Fitting a nanobody to a STAS domain

The surface this nanobody covers is a patch of strands with a helix on either side, on a STAS domain-containing protein from an Anaerolineales bacterium. It mixes nonpolar side chains with exposed backbone and a few charged groups.

The target: MPDETNSRVIWHDDGYIEMTFFGLQSAERLAELIAQAKDMAAAQEQHVNLLIDARRGRVGRDARSFSQMLSVGWVKNLRHVIILISADPLNTEGARESGLIISVLTAALRLRPIYESDETAARTLAASQ

The starting nanobody: EVQLVESGGGLVQAGGSLRLSCAASGFTISDFNAYWYRQAPGKEREWVAAITYQDLRGYADSVKGRFTISRDNSKNTVYLQMNSLKPEDTAVYYCNVNHWRSYLTLDSYWGQGTQVTVSS

Computed backbone of the complex, before any changes:
């Protein structure tokens, strides 16, 4: 599995912000990725969508050290947040680990996310107006 | 009892139009994302269109500009308007609705499918 250094935020060619998480995220790394997503959203004149793929990401058990730092400063240019999740019911431990990072990100976004398990549908929805 | 029932399929000539309906009973679709899938003989089921509970819509490349997904929460129904139909659109079309109450809790329902046949 790729490690946390492969985690990234990009402006996708189809016109949305994509956050992808791999491995265990330190507080510093998670804050850096959030700041990158914030900067990308702030650069847009119109509202933009955010796709989050946290299926292969984790966050340390001291999630309290992240929540206060992450909840400040989100730009109001975000319209829809789509979170790509695993549909595999037999991978409950992986789902729990991804759930911690999803919970931290959801608190920071202050928006009701759209969960999606079909990756093609999720990416197409993220590219839509 | 909980049901999704598709209707509106049939035989149509190429270039024609059909409107599929997917009516829900026993639950309210307003919090659900809705999807149309299709499966041609000998092929895997493929995603066709989606509409989220916030009315964000998406379409597979093969149907963009020809198909329109919509919902009417007051009628508890999802629609697929299919215009400019091609023989390649021939398939059984399935309605699916999903409600993720959390990243771990999914309510998912599928219809039984409706046949669409497009003759050349």
């Amino acid at each position: 599995m790729p490690d946390e250094t492969n985690s990234r935020v990009i402006w996708h060619d189809d016109g949305y912000i994509e956050m992808t998480f791999f491995g265990l995220q330190s507080a510093e790394r998670l804050a850096e990725l959030i700041a990158q997503a914030k900067d990308m959203a702030a650069a847009q004149e119109q509202h933009v969508n955010l796709l989050i793929d946290a299926r292969r990401g984790r966050v340390g058990r001291d999630a309290r050290s992240f929540s206060q730092m992450l909840s400040v400063g989100w730009v109001k240019n975000l319209r829809h947040v789509i979170i790509l999740i695993s549909a595999d019911p037999l991978n409950t431990e992986g789902a729990r680990e991804s759930g911690l990072i999803i919970s931290v990100l959801t608190a920071a976004l202050r928006l009701r996310p759209i969960y999606e398990s079909d990756e093609t549908a999720a990416r197409t929805l993220a590219a839509s107006q | 009892e909980v049901q999704l029932v598709e209707s509106g399929g049939g035989l149509v000539q190429a270039g024609g139009s059909l409107r599929l309906s997917c009516a829900a009973s026993g639950f309210t679709i307003s919090d659900f994302n809705a999807y149309w899938y299709r499966q041609a003989p000998g092929k895997e089921r493929e995603w066709v269109a989606a509409i989220t509970y916030q009315d964000l819509r998406g379409y597979a490349d093969s149907v963009k500009g020809r198909f329109t997904i919509s919902r009417d929460n007051s009628k508890n129904t999802v629609y697929l308007q299919m215009n400019s139909l091609k023989p390649e659109d021939t398939a059984v079309y399935y309605c699916n609705v999903n409600h993720w109450r959390s990243y771990l809790t999914l309510d998912s329902y599928w219809g039984q499918g409706t046949q669409v046949t497009v003759s050349s």

Residues are numbered sequentially along each chain, not by an antibody scheme. All structures and outcomes here are computed, and none has been checked by experiment.

At the start, the binder's CDR2 loop lies over the target's H80, I114 and L125, while CDR3 reaches across to the target's I85, I102 and Y115. The binder's framework residues W47 and Y37 meet the target's T120 to T124 stretch and D118, respectively. Each step mutates the working design, the best one so far, and is compared with it.

Following G58A in CDR2, the binder is predicted to hold the target far less tightly. The glycine only grazes the target's T124, L125 and S128. Alanine presses against T124 and L125, but the binder's A50 loses L125 and its R57 loses a backbone hydrogen bond to S128. Even a methyl group seems enough to wedge the binder away from this helix.

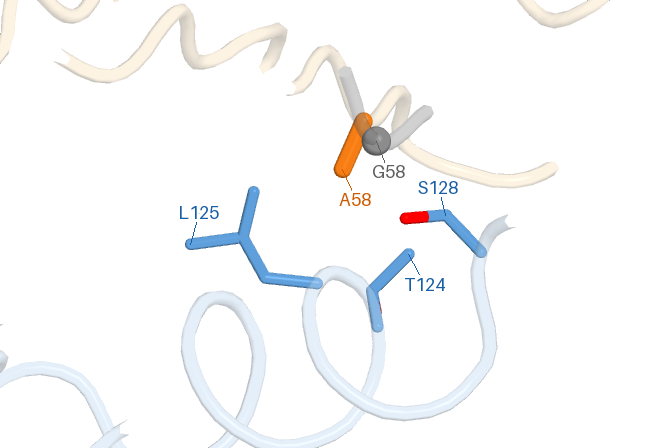
G58A beside the target's T124, L125 and S128, with the old residue in gray, the new one in orange and the target's residues in blue. In every panel, a dashed line is a polar contact in that particular model; the discussion ignores those that don't recur across predictions.

With L56R, also in CDR2, predicted binding is sharply reduced. Leucine nestles among the target's H80, L125 and S128, whereas the arginine variant has no reliable placement on the target. A long, charged side chain is probably a poor substitute in this partly nonpolar niche.

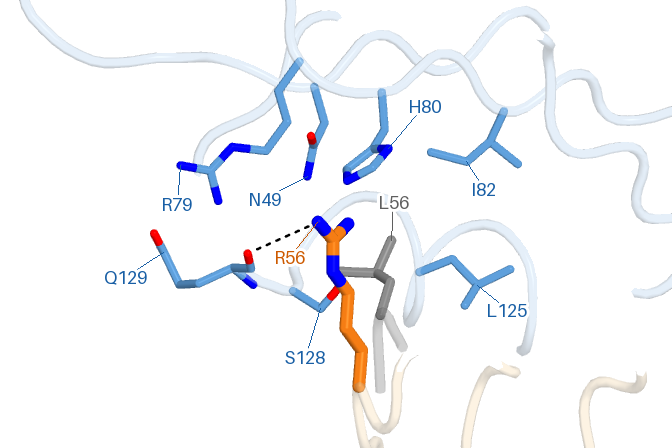
L56R with the target's H80, I82, L125 and S128.

Swapped into the working design, S30R leaves predicted binding about the same. Neither serine nor arginine at this CDR1 position keeps hold of the target, which likely explains the tolerance. The binder's Q54 picks up a contact with the target's I114, but the mutation is not kept.

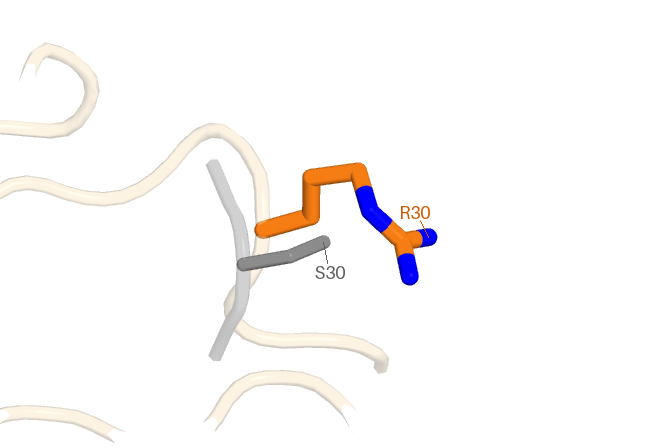
S30R, with no target residue near enough to draw.

Predicted binding after N33Y in CDR1 and A50Y in CDR2 is much weaker. The asparagine skims the target's I114, Y115 and E116, and the alanine rests on L125. With two tyrosines, the binder no longer settles into a dependable position. Crowding is plausible, though either ring could be responsible.

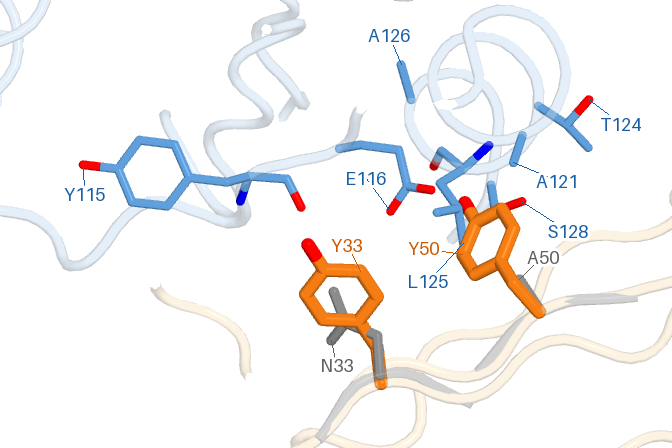
N33Y and A50Y laid onto the earlier design's pose, near the target's Y115, E116, A121 and L125.

The binder bearing Y53T and L56Y, both in CDR2, is expected to stick far worse than the working design. Y53 lies against the target's R112 and I114 and hydrogen bonds to R112 and the backbone of P113, while L56 fills its niche by H80 and L125. The variant's placement is uncertain. Step 2 casts suspicion on replacing the leucine, but this pair cannot settle the matter.

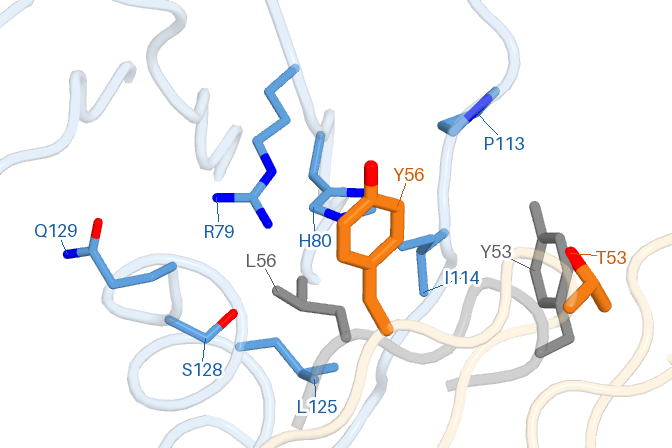
L56Y and Y53T with the target's H80, P113, I114 and L125.

What S102K and L104F produce in CDR3 is weaker predicted binding. The serine brushes the target's Y115, and lysine makes no lasting contact. The leucine just reaches the target's A95, while phenylalanine settles against G99 and I102. The binder's Q54 also gains I114. These added contacts do not explain the decline, and neither mutation can be singled out.

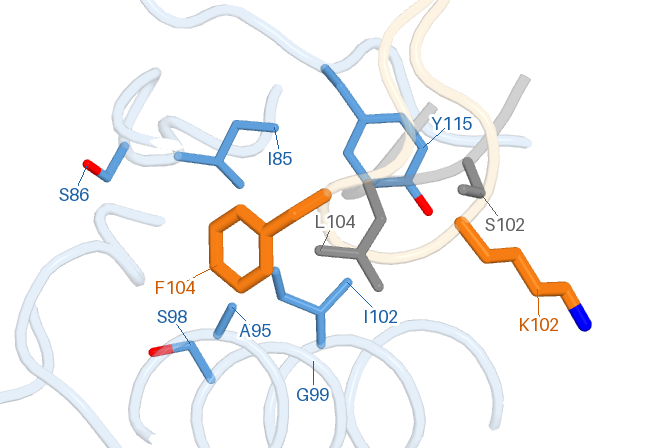
L104F and S102K near the target's A95, G99, I102 and Y115.

Following Y103P in CDR3, the binder should hold the target about as tightly as before, by prediction. Proline covers the same target residues as tyrosine: G99, I102 and Y115. Elsewhere, the binder's N33 gains a hydrogen bond to the backbone of Y115, and its Q54 reaches I114. A compact nonpolar ring apparently serves as well as an aromatic one. The working design keeps its tyrosine.

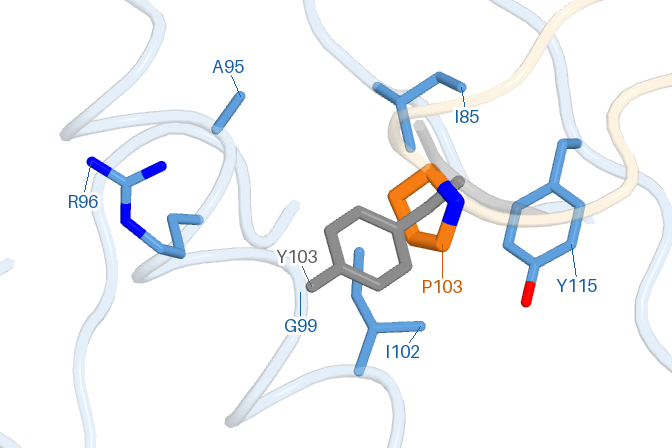
Y103P against the target's G99, I102 and Y115.

With W100T in CDR3, predicted binding is greatly reduced. Tryptophan spreads over the target's I85, Y115 and S117, and the threonine variant finds no convincing way to dock. The broad indole ring probably anchors this loop, covering surface that a small polar side chain cannot reach.

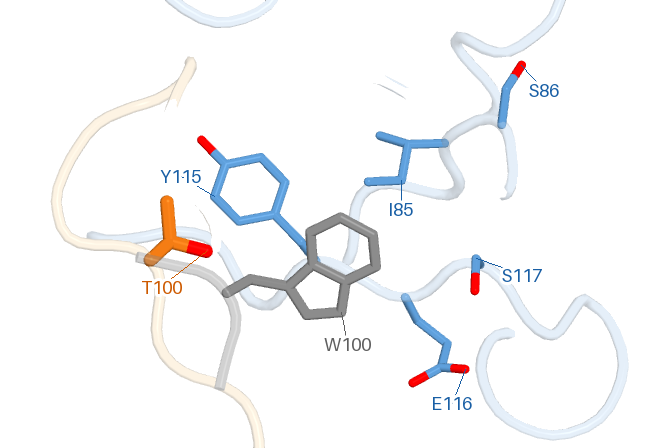
W100T with the target's I85, Y115 and S117.

Swapped in at the end of CDR2, Y59I boosts predicted binding. Tyrosine and isoleucine both make only glancing contact with the target's T124, so the contacts do not account for the gain. An indirect effect on how the loop sits is possible. Y59I enters the working design.

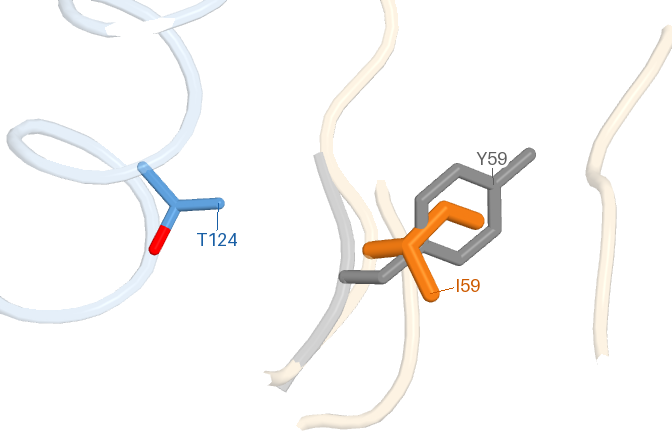
Y59I beside the target's T124.

Predicted binding after F32Y in CDR1 and Y103F in CDR3 is about the same. Position 32 has no persistent contact with either side chain. In the updated working design, Y103 touches the target's I85 as well as G99, I102 and Y115, and phenylalanine retains all but I85. The hydroxyl seems to matter little, and neither mutation is kept.

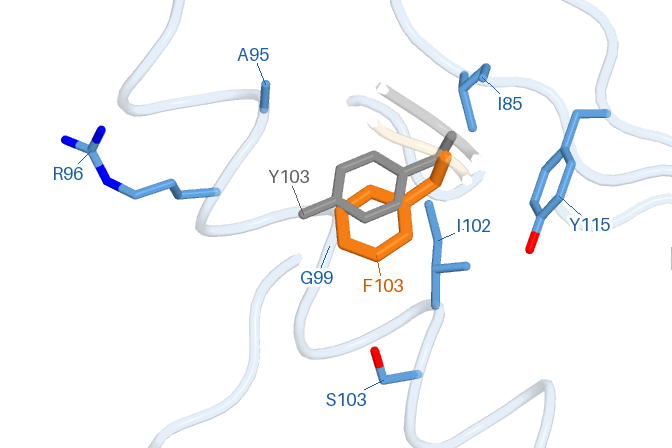
Y103F with the target's I85, G99, I102 and Y115.

The binder bearing Y53Q and I59T, both in CDR2, is modelled as sticking about as well as the working design. Glutamine gives up tyrosine's contact with the target's R112 and its hydrogen bonds to R112 and the P113 backbone. Threonine, like isoleucine, only grazes T124, and the binder's Q54 loses H80. Y53 may be less essential than its contacts suggest, although the two mutations could offset each other. Neither is carried forward.

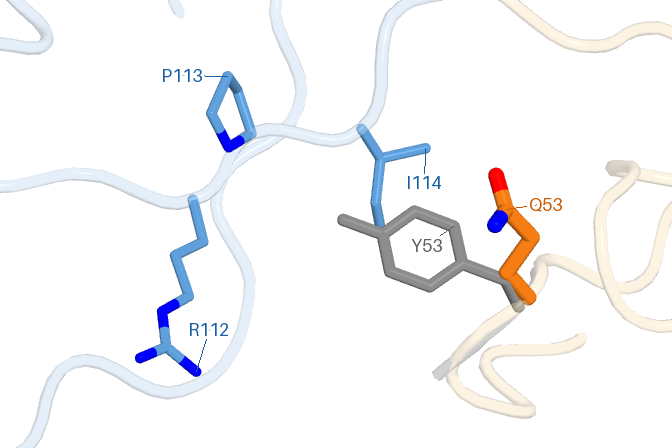
Y53Q near the target's R112, P113 and I114.

What A50S in CDR2 and Y103F in CDR3 produce is far weaker predicted binding. Alanine sits against the target's L125, but serine only skims A121 and L125. Phenylalanine holds G99 and I102 while losing I85 and Y115. Since Y103F was tolerated in step 10, the likelier cause is a polar hydroxyl facing the target's leucine, though A50S is not tested alone.

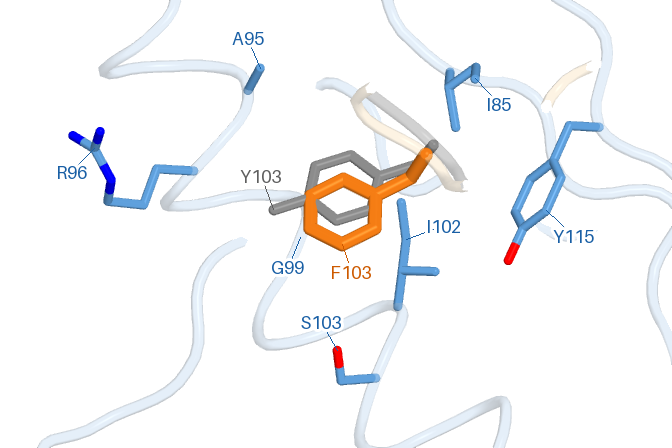
Y103F with the target's I85, G99, I102 and Y115.

Following N33R in CDR1 and L56W in CDR2, the binder is expected to bind much less tightly. Asparagine lightly touches the target's I114 to E116 strand, and leucine fits among H80, L125 and S128. Both replacements are larger, and no trustworthy complex emerges. Lack of room would fit the earlier results at both positions, but the blame cannot be divided.

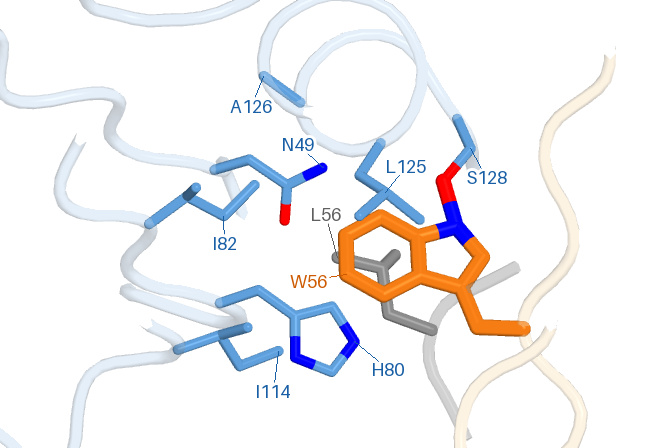
L56W among the target's H80, I82, I114, L125 and S128.

With D31E in CDR1 and G58R in CDR2, predicted binding drops steeply. D31 forms a salt bridge with the target's R112 in the starting design, but has no stable contact in the working design. G58 still lies close to T124, L125 and S128. The variant cannot be placed with confidence. Where alanine already seems too big, arginine is the natural suspect, although D31E may contribute.

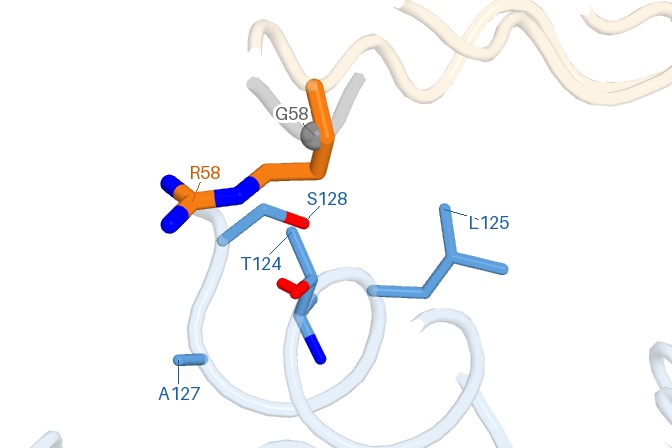
G58R beside the target's T124, L125 and S128.

Swapped in together, Y35N in CDR1 and Q54L in CDR2 boost predicted binding. Y35 leans on the target's E116 and hydrogen bonds to it, whereas asparagine hardly reaches it. Leucine gives up glutamine's hydrogen bond to the target's H80 but stays against H80 and I114. Meanwhile, the binder's N33 gains a hydrogen bond to the Y115 backbone, and its L56 reaches I114.

Leucine may suit the nonpolar surface of I114, and a smaller residue at 35 may let the binder sit closer. Neither mutation can take the credit alone, and both join the working design.

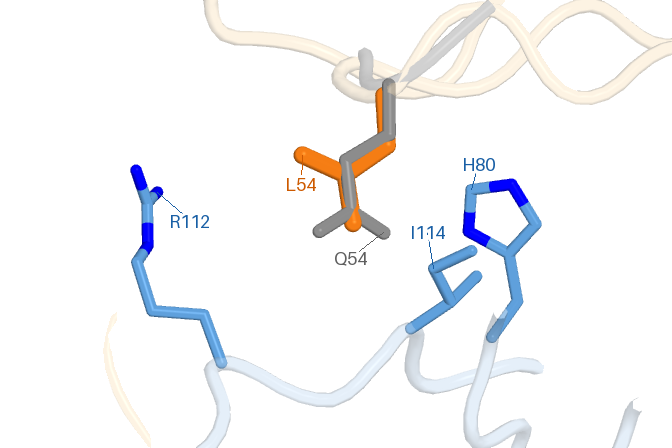
Q54L with the target's H80, R112 and I114.

Predicted binding after L54I and I59Y, both in CDR2, is weaker. Isoleucine keeps the target's I114 but loses H80, and position 59 still only brushes T124. The binder's Y53 loses I114 and its bond to the P113 backbone, and its L56 loses I82. New contacts, from the binder's Y37 to D118 and its L104 to R96, do not compensate. Isoleucine's branch near the backbone may unsettle the loop, but undoing the favorable Y59I could also explain the result.

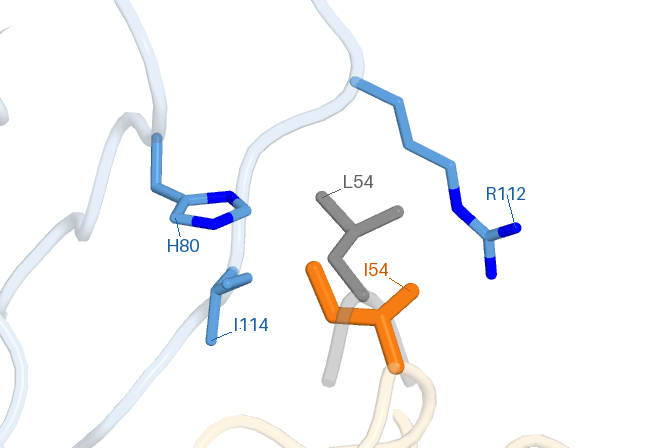
L54I with the target's H80, R112 and I114.

The binder bearing Y103F alone is predicted to stick about as well as the working design. Phenylalanine keeps the target's G99 and I102 and lets go of Y115. As with proline, nonpolar cover on that helix appears sufficient from this CDR3 position. The mutation is not kept.

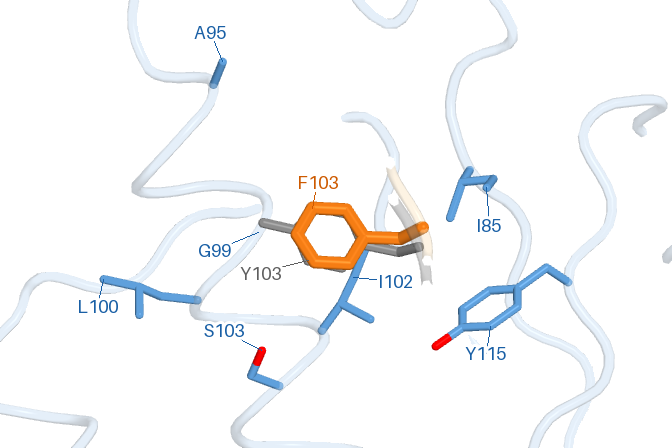
Y103F against the target's G99, I102 and Y115.

The best design overall comes from step 15 and carries Y35N, Q54L and Y59I. Its predicted binding is far better than that of the starting nanobody, though confidence in the modelled interface is only moderate.

Its sequence: EVQLVESGGGLVQAGGSLRLSCAASGFTISDFNANWYRQAPGKEREWVAAITYLDLRGIADSVKGRFTISRDNSKNTVYLQMNSLKPEDTAVYYCNVNHWRSYLTLDSYWGQGTQVTVSS

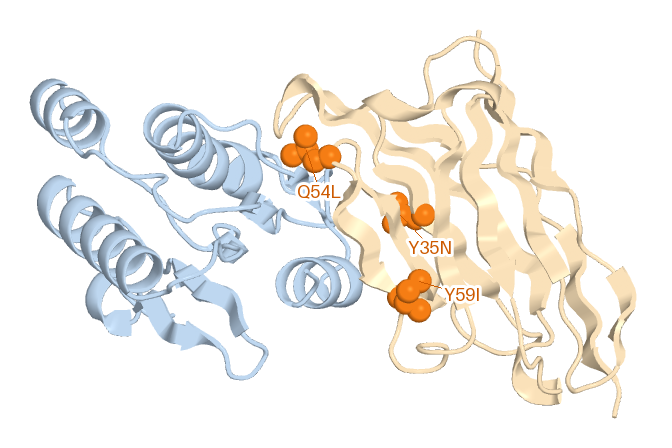
The final complex, with the target in pale blue, the binder in pale orange and the side chains that differ from the start as orange spheres.

Against this target, the predictions favor moderately sized nonpolar side chains in CDR2, over the patch formed by the target's H80, I82, I114 and L125. The binder's L56 is central, with T52 and L54 alongside, though L54 arrives only in combination with N35. Next to the helix bearing the target's L125, they favor glycine at binder position 58 and probably alanine at 50. Isoleucine is preferred to tyrosine at 59, for reasons the contacts do not show.

In CDR3, the predictions favor the large aromatic W100 over the target's I85 and Y115. Binder position 103 covers the target's G99 and I102 and accepts tyrosine, phenylalanine or proline. The binder's W47 rests on the target's T120, A121 and T124, and hydrogen bonds link its N33 to the Y115 backbone, Y37 to D118, Y53 to the P113 backbone and the R57 backbone to S128. W47, Y37, T52 and R57 are never varied, so their importance is untested.

The changes to avoid, as modelled, are adding a side chain at 58, putting charge or bulky rings at 56, and shrinking W100. Larger residues at 33 and 50, and serine at 50, also look risky, though they appear only in pairs. Extra contacts alone are a poor guide, since a design can gain them and still lose predicted binding.